User: What chemical problem does this site on the DinB family protein from Fulvivirga pose for a 91-residue minibinder?

The target sequence is: MNQKELINKLKQDNTTLVKFARNLKTLSIEDMQAKENEDWSITDCIEHMNISMEVYLNQILPRLATDLKPKNGPYKPGWLAAYFAKGMEPTDEGKIKHKMKTFKKLDPKQVSRNVNELERFIQNIETTIEITERIKEKNLKSFKVKTALGSWLKFYLGDALWFYTAHNLRHMLQIQNMLKNTVL

The starting binder is: NEEDDFLITVALELIRKYRKMFKENGMSEEARELLETIKSLLRDIFRDEELAVRLFKRGDSDSREFLIEISESNPDFGSGFLKAIKKALKQ

In silico complex, binder last:
Amino acid sequence: MNQKELINKLKQDNTTLVKFARNLKTLSIEDMQAKENEDWSITDCIEHMNISMEVYLNQILPRLATDLKPKNGPYKPGWLAAYFAKGMEPTDEGKIKHKMKTFKKLDPKQVSRNVNELERFIQNIETTIEITERIKEKNLKSFKVKTALGSWLKFYLGDALWFYTAHNLRHMLQIQNMLKNTVL
Amino acid sequence: NEEDDFLITVALELIRKYRKMFKENGMSEEARELLETIKSLLRDIFRDEELAVRLFKRGDSDSREFLIEISESNPDFGSGFLKAIKKALKQ
């Protein structure tokens, strides 16, 4: 996957995510907070995604004005980042490959919750779309950021955007499955 | 806990991929990057003696050999691991 393909994928996936999030505004507070034999409500899933995204955005946003480098040759995602991103994305069958429990620092029940979880999520995705547009002709290896998995794993800018977008797609599928099960 | 199980699983998978990559292509740029990532993860795991012992015990013989070799080559994080493994295997 080259840089043009990655940028297009990020734009498409984050457009899907923001549209999905806006549609969730039609749900009642009761439906958003219901657990229905799940550990997490829809609101909990959204807040987990916010906490995870903000690990990346808090590192990326301050560096966009000063650390973006001109494009220098072809970009190819790191194979390690591809390994983690592909493992995080839903399968072609729309399933989650591996059930994973959240690290305590990313658990919405272990971290202070802000109100307006859904509005924060929409803003974070809109910010991601703006970043994607701003960097589309820049060096996607301009700098590395720590991942939400820990400082032992760091990705270049483009790879980090791919990885956390993949994480959000995984949780979008989780929420969609929760909504399907409540209808029957 | 499940965080610990995830770190062990990932460490063993990365070790297996590194060994395959090195066997097929030697110390390529990709192999070197993966090795440095493995070292960083092991540095975190080895701060917890119990977790380090669990990682070693869960590995196959190839992974255990790698863990010993990398620890001997990197005493800053590896010497404590080797001491912990010797203690655990005597019990």

Model: The site mixes greasy side chains with lysines, so a binder must cover nonpolar surface while accommodating positive charge. The target presents W79, L80, Y83 and F84 on helical structure, and M100, F103, L149 and W152 on loops. The binder meets them with its first two helices. All structures and outcomes here are a structural model's predictions, plausible but unverified by experiment.

User: Binder E2, in helix 1, packs against target K101 and forms a salt bridge with it. E30, in helix 2, rests on target W79. With E2→A and E30→D, would the binder hold on more firmly?

Model: Yes, more firmly, by prediction, and this variant becomes the template. A2 still touches K101, and D30 still meets W79. The salt bridge appears dispensable, but the contacts do not explain the gain.

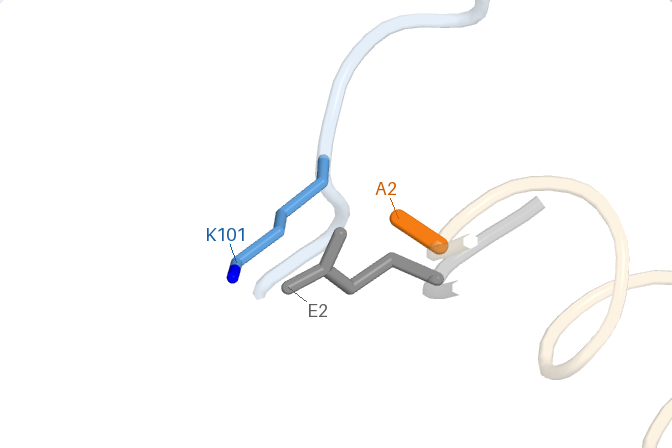
E2→A beside target K101, with the old side chain gray, the new one orange and target residues blue. Only one of the repeated predictions is pictured each time, with dashes for its possible hydrogen bonds; the text goes by what most predictions agree on, which may be fewer bonds.

User: In helix 2, E33 grazes target L80, S40 lies against target W152, and D44 brushes target S151 and W152. How does a variant with E33→W, S40→Y and D44→I compare with the template?

Model: Its predicted affinity falls far short, and no reliable pose emerges. Three larger or greasier side chains may crowd this face, though none can be blamed individually.

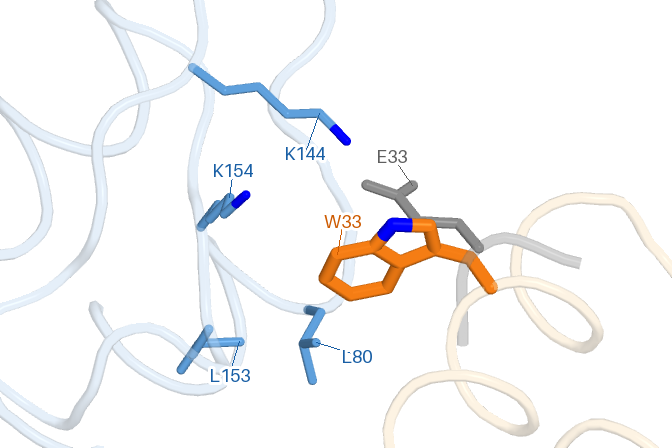
E33→W with target L80, K144, L153 and K154.

User: In helix 1, F6 sits against target M100, F103 and L149, and M21 against target W79. Characterise the outcome of F6→Y with M21→A.

Model: Greatly impaired binding is predicted. Y6 keeps M100 and F103 but loses L149, while A21 has no lasting contact. A hydroxyl may suit that nonpolar patch poorly, and alanine is probably too short to reach W79.

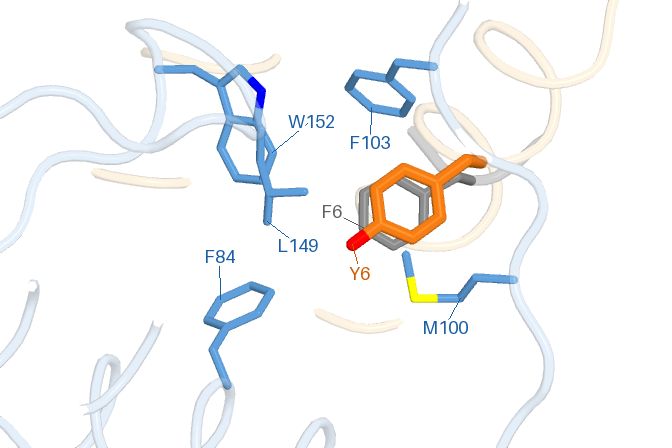
F6→Y with target F84, M100, F103, L149 and W152.

User: E3, in helix 1, leans on target F103, and L41, in helix 2, on target W152. Explain what E3→K and L41→F do to binding.

Model: They sharply weaken it in the model. K3 loses steady contact. F41 stays on W152 and binder I45 joins it, but binder L7 and V10 leave that ring, and A2 leaves target K101. The larger phenylalanine may displace helix 1, or the added positive charge may sit badly near the target's lysines.

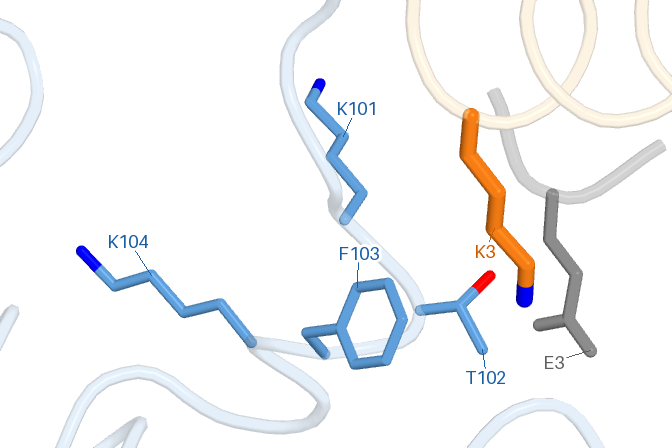
E3→K with target K101, T102, F103 and K104.

User: Binder V10 touches target W152, E33 grazes target L80, and L34 rests on target W79. Would V10→T, E33→R and L34→V give a firmer hold?

Model: Yes, the predicted hold is firmer, and all three enter the template. T10 touches both F84 and W152 of the target, and V34 keeps W79. R33 hydrogen-bonds to the backbone of target K154 and lies against Y156. Binder D30 gains a hydrogen bond to the W79 backbone, although K17 loses target Y83. Arginine's reach and hydrogen-bond donors plausibly suit the target's strand, but the credit is shared.

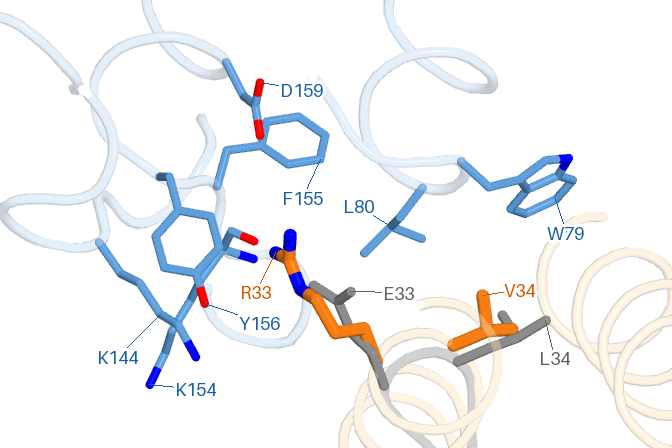
E33→R and L34→V with target W79, L80, K144, K154, F155, Y156 and D159.

User: K17, in helix 1, lies on target W79, while E29, in helix 2, has no consistent contact. How does K17→L with E29→A compare with the template?

Model: It is expected to bind far more weakly. L17 touches W79 and Y83, and A29 remains out of contact. However, binder D30 loses its bond to the W79 backbone, and R33 comes off target Y156. The added greasy contact may come at the cost of how helix 2 sits.

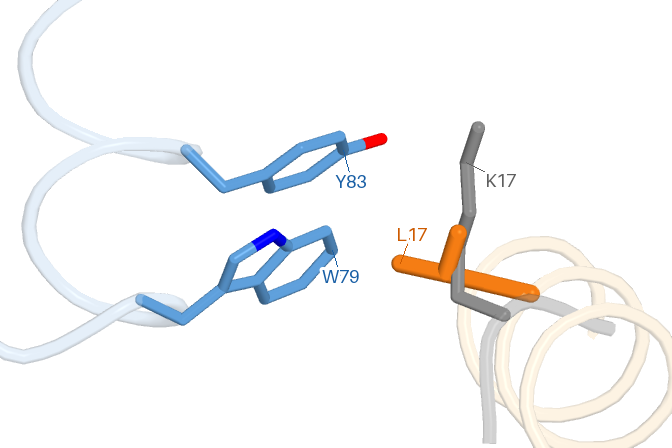
K17→L with target W79 and Y83.

User: Binder T10 touches target F84 and W152, E13 touches target Y83, and D44 skims W152. Characterise T10→M, E13→F and D44→W together.

Model: Severely impaired binding is predicted, with no dependable placement of the binder. All three add bulk, and the space beside the target's rings may be too tight for it.

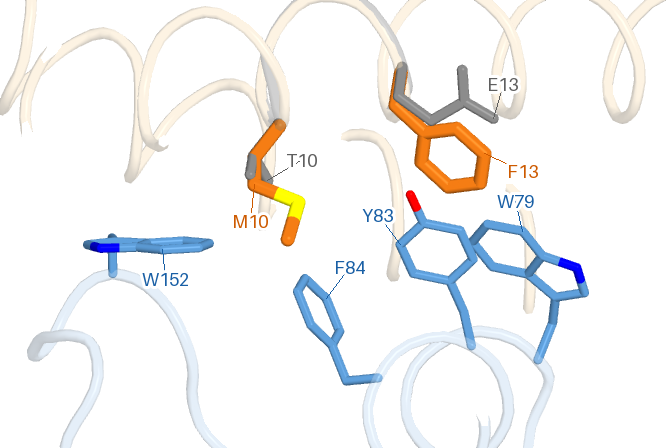
T10→M and E13→F, laid onto the template's pose, with target W79, Y83, F84 and W152.

User: Binder E3 meets target F103, M21 meets target W79, and S40 meets target W152. What do E3→V, M21→L and S40→H do to binding?

Model: They badly impair predicted binding and leave the pose uncertain. Branched leucine may fit W79 less well than flexible methionine, or histidine may crowd W152, but these are guesses.

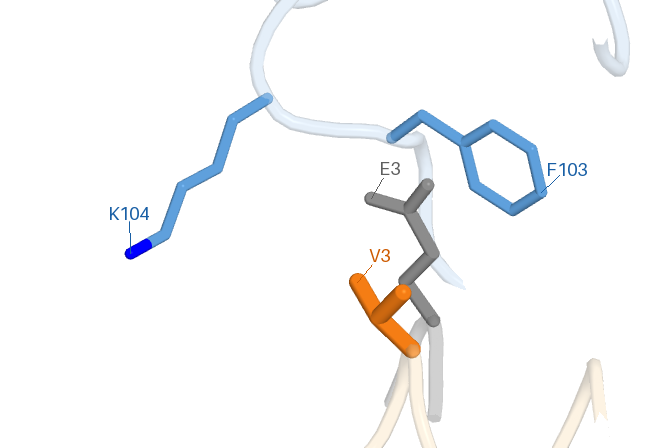
E3→V, laid onto the template's pose, with target F103 and K104.

User: L14, in helix 1, sits against target W79. If L14→A accompanies E3→L, at the contact with target F103, is the grip firmer?

Model: No, the modelled grip is far weaker, and the binder finds no convincing position. Alanine removes nonpolar surface that probably helps cover W79, though the loss of glutamate could matter too.

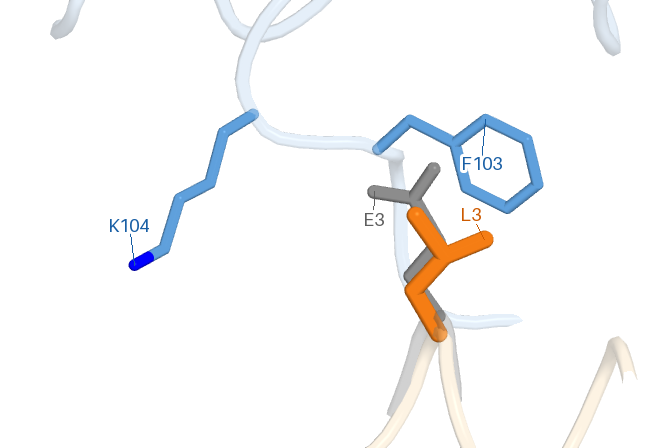
E3→L, laid onto the template's pose, with target F103 and K104.

User: Binder F6 contacts target M100, F103 and L149, and T37, in helix 2, contacts target L80 and W152. How does F6→A with T37→I compare?

Model: It falls far below the template in predicted affinity, without a trustworthy pose. Removing the phenyl ring would leave the loop patch uncovered, and isoleucine may be too large for threonine's place.

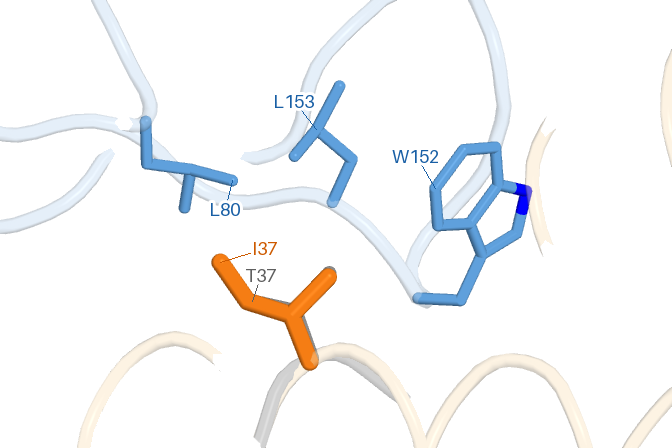
T37→I, laid onto the template's pose, with target L80, W152 and L153.

User: Characterise E3→F with K17→V, where the old residues touch target F103 and W79, respectively.

Model: Computed binding is much poorer. F3 and V17 keep those partners, but binder D30 and R33 lose their hydrogen bonds to the backbones of target W79 and K154. The D30 bond also disappears in the variant with K17→L and E29→A, so lysine may help maintain this arrangement.

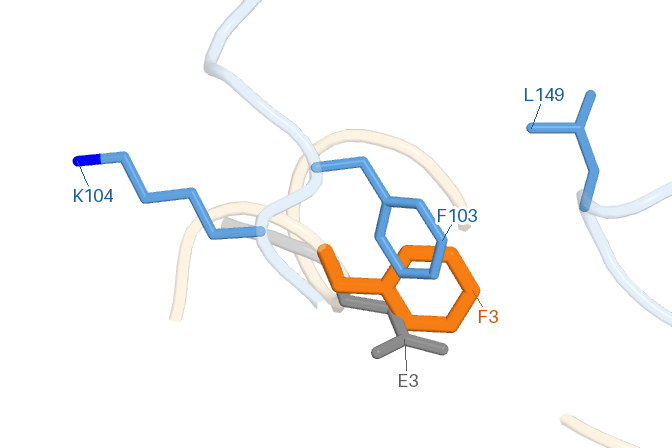
E3→F with target F103, K104 and L149.

User: Explain what happens when F6→Y, at target M100, F103 and L149, is paired with K17→L, at target W79.

Model: Predicted binding drops steeply, and no clear pose forms. Each mutation also appears in an earlier weak variant, which casts suspicion on both without separating their effects.

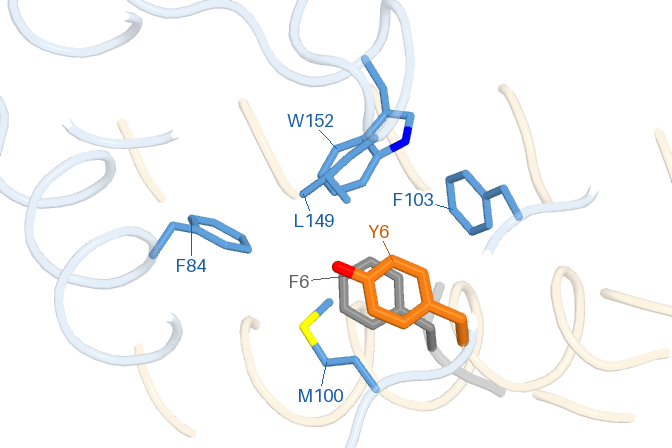
F6→Y with target F84, M100, F103, L149 and W152.

User: Would combining E3→K, at target F103, with L14→A, at target W79, make the binder hold more firmly?

Model: No, far less firmly according to the model, which cannot place it reliably. Both variants carrying L14→A lose their pose, consistent with leucine supporting W79, but both also replace E3.

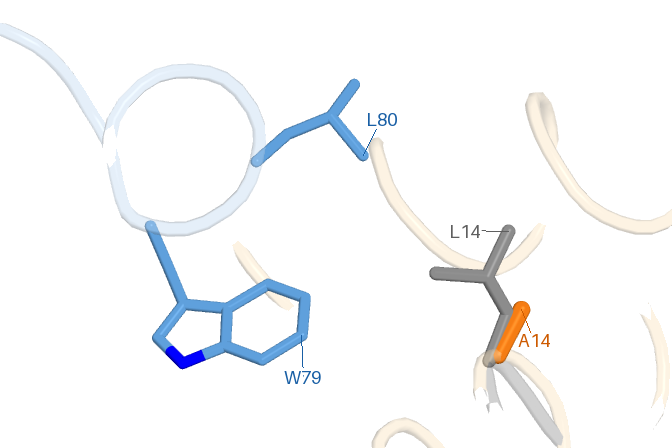
L14→A, laid onto the template's pose, with target W79 and L80.

User: L7, in helix 1, and S40, in helix 2, both touch target W152. How does L7→M with S40→D compare with the template?

Model: It outperforms the template in predicted affinity and takes its place. M7 only grazes W152, while D40 stays against the ring and forms a salt bridge with target K154. Binder E3 gains a salt bridge with target K105. A short acid seems to match the nearby lysine without the bulk of tyrosine or histidine, although M7 may also contribute.

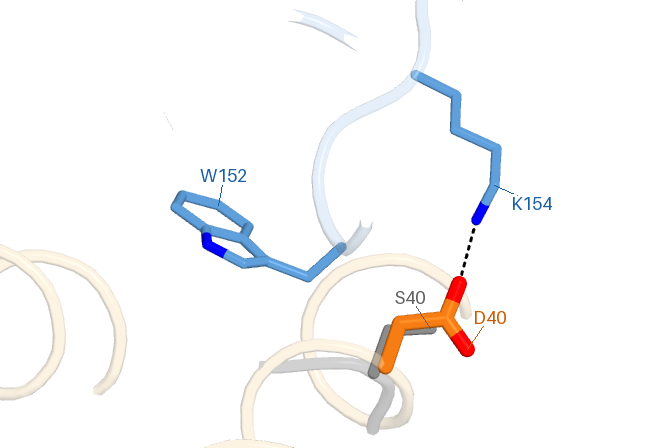
S40→D with target W152 and K154.

User: Binder E3 now engages target F103 and K105, and D40 engages target W152 and K154. Characterise E3→I with D40→G.

Model: Heavily impaired binding is expected. I3 keeps F103, but both salt bridges vanish, G40 hardly reaches W152, and binder F6 loses target L149. The missing charges are a likely cause, and glycine may also loosen the helix.

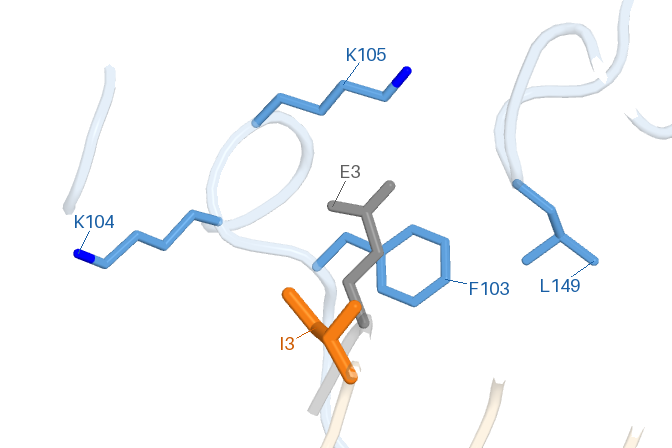
E3→I with target F103, K104, K105 and L149.

User: Binder E29 just brushes target Y156. What does E29→L do together with E3→I, which replaces the partner of target F103 and K105?

Model: The pair greatly weakens predicted binding. I3 retains F103 without the salt bridge, and L29 makes no stable contact. Binder D30 and R33 lose their backbone hydrogen bonds, and R33 trades the proximity of target K144 for that of K141, also positive. Both variants replacing E29 disturb D30 and R33, so this glutamate may steady them indirectly.

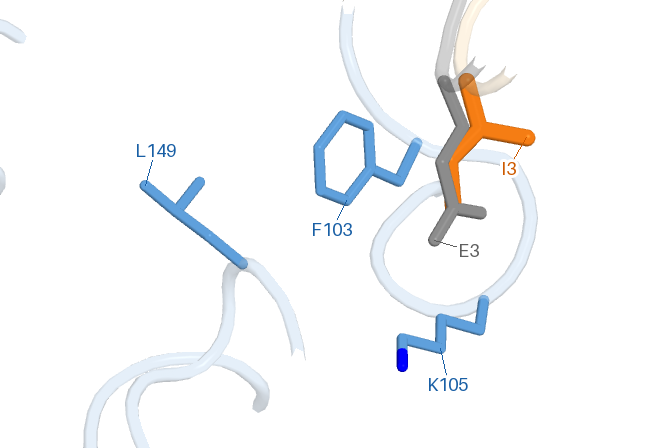
E3→I with target F103, K105 and L149.

User: Binder E3 contacts target F103 and K105, V34 contacts target W79, and D44 skims target S151 and W152. Would E3→M, V34→Q and D44→N tighten the hold?

Model: No, the predicted hold is far looser, with no credible pose. The variant removes two negative charges facing a lysine-rich site and puts a polar amide against W79, and either change could hurt.

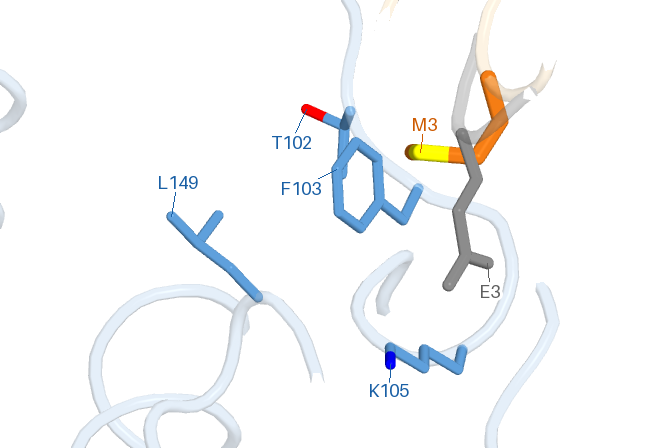
E3→M, laid onto the template's pose, with target T102, F103, K105 and L149.

User: Which design comes out best?

Model: The template carrying E2→A, L7→M, V10→T, E30→D, E33→R, L34→V and S40→D. It is predicted to bind far better than the start, with a confidently modelled interface.

Its sequence is: NAEDDFMITTALELIRKYRKMFKENGMSEDARRVLETIKDLLRDIFRDEELAVRLFKRGDSDSREFLIEISESNPDFGSGFLKAIKKALKQ

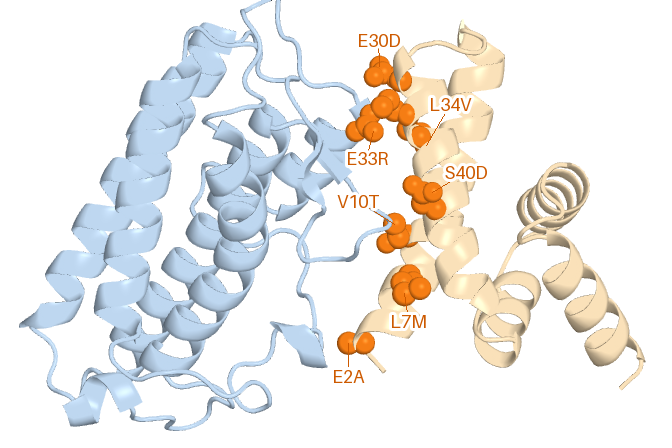
The whole final complex, with the target pale blue, the binder pale orange and side chains that differ from the start as orange spheres.

User: What does this target want from a binder?

Model: The predictions favor close nonpolar cover of its exposed rings. Binder F6 spans target M100, F103, L149 and W152. Binder L14, M21, V34 and the long side chain of K17 surround target W79. Compact T10 and T37 lie against target W152, alongside L41, and also reach target F84 and L80, respectively.

Around that core, they favor polar partners: acids at binder positions 3 and 40 for target K105 and K154, D30 for the W79 backbone, and R33 for the K154 backbone and Y156, despite the like charge of nearby K144.

They disfavor trimming binder F6, L14 or M21 to alanine, adding a hydroxyl at 6, placing bulky rings near target W152, and replacing binder E3, K17, E29 or D44 with greasy residues. Every variant changes several positions, so each preference is an inference from combined mutations.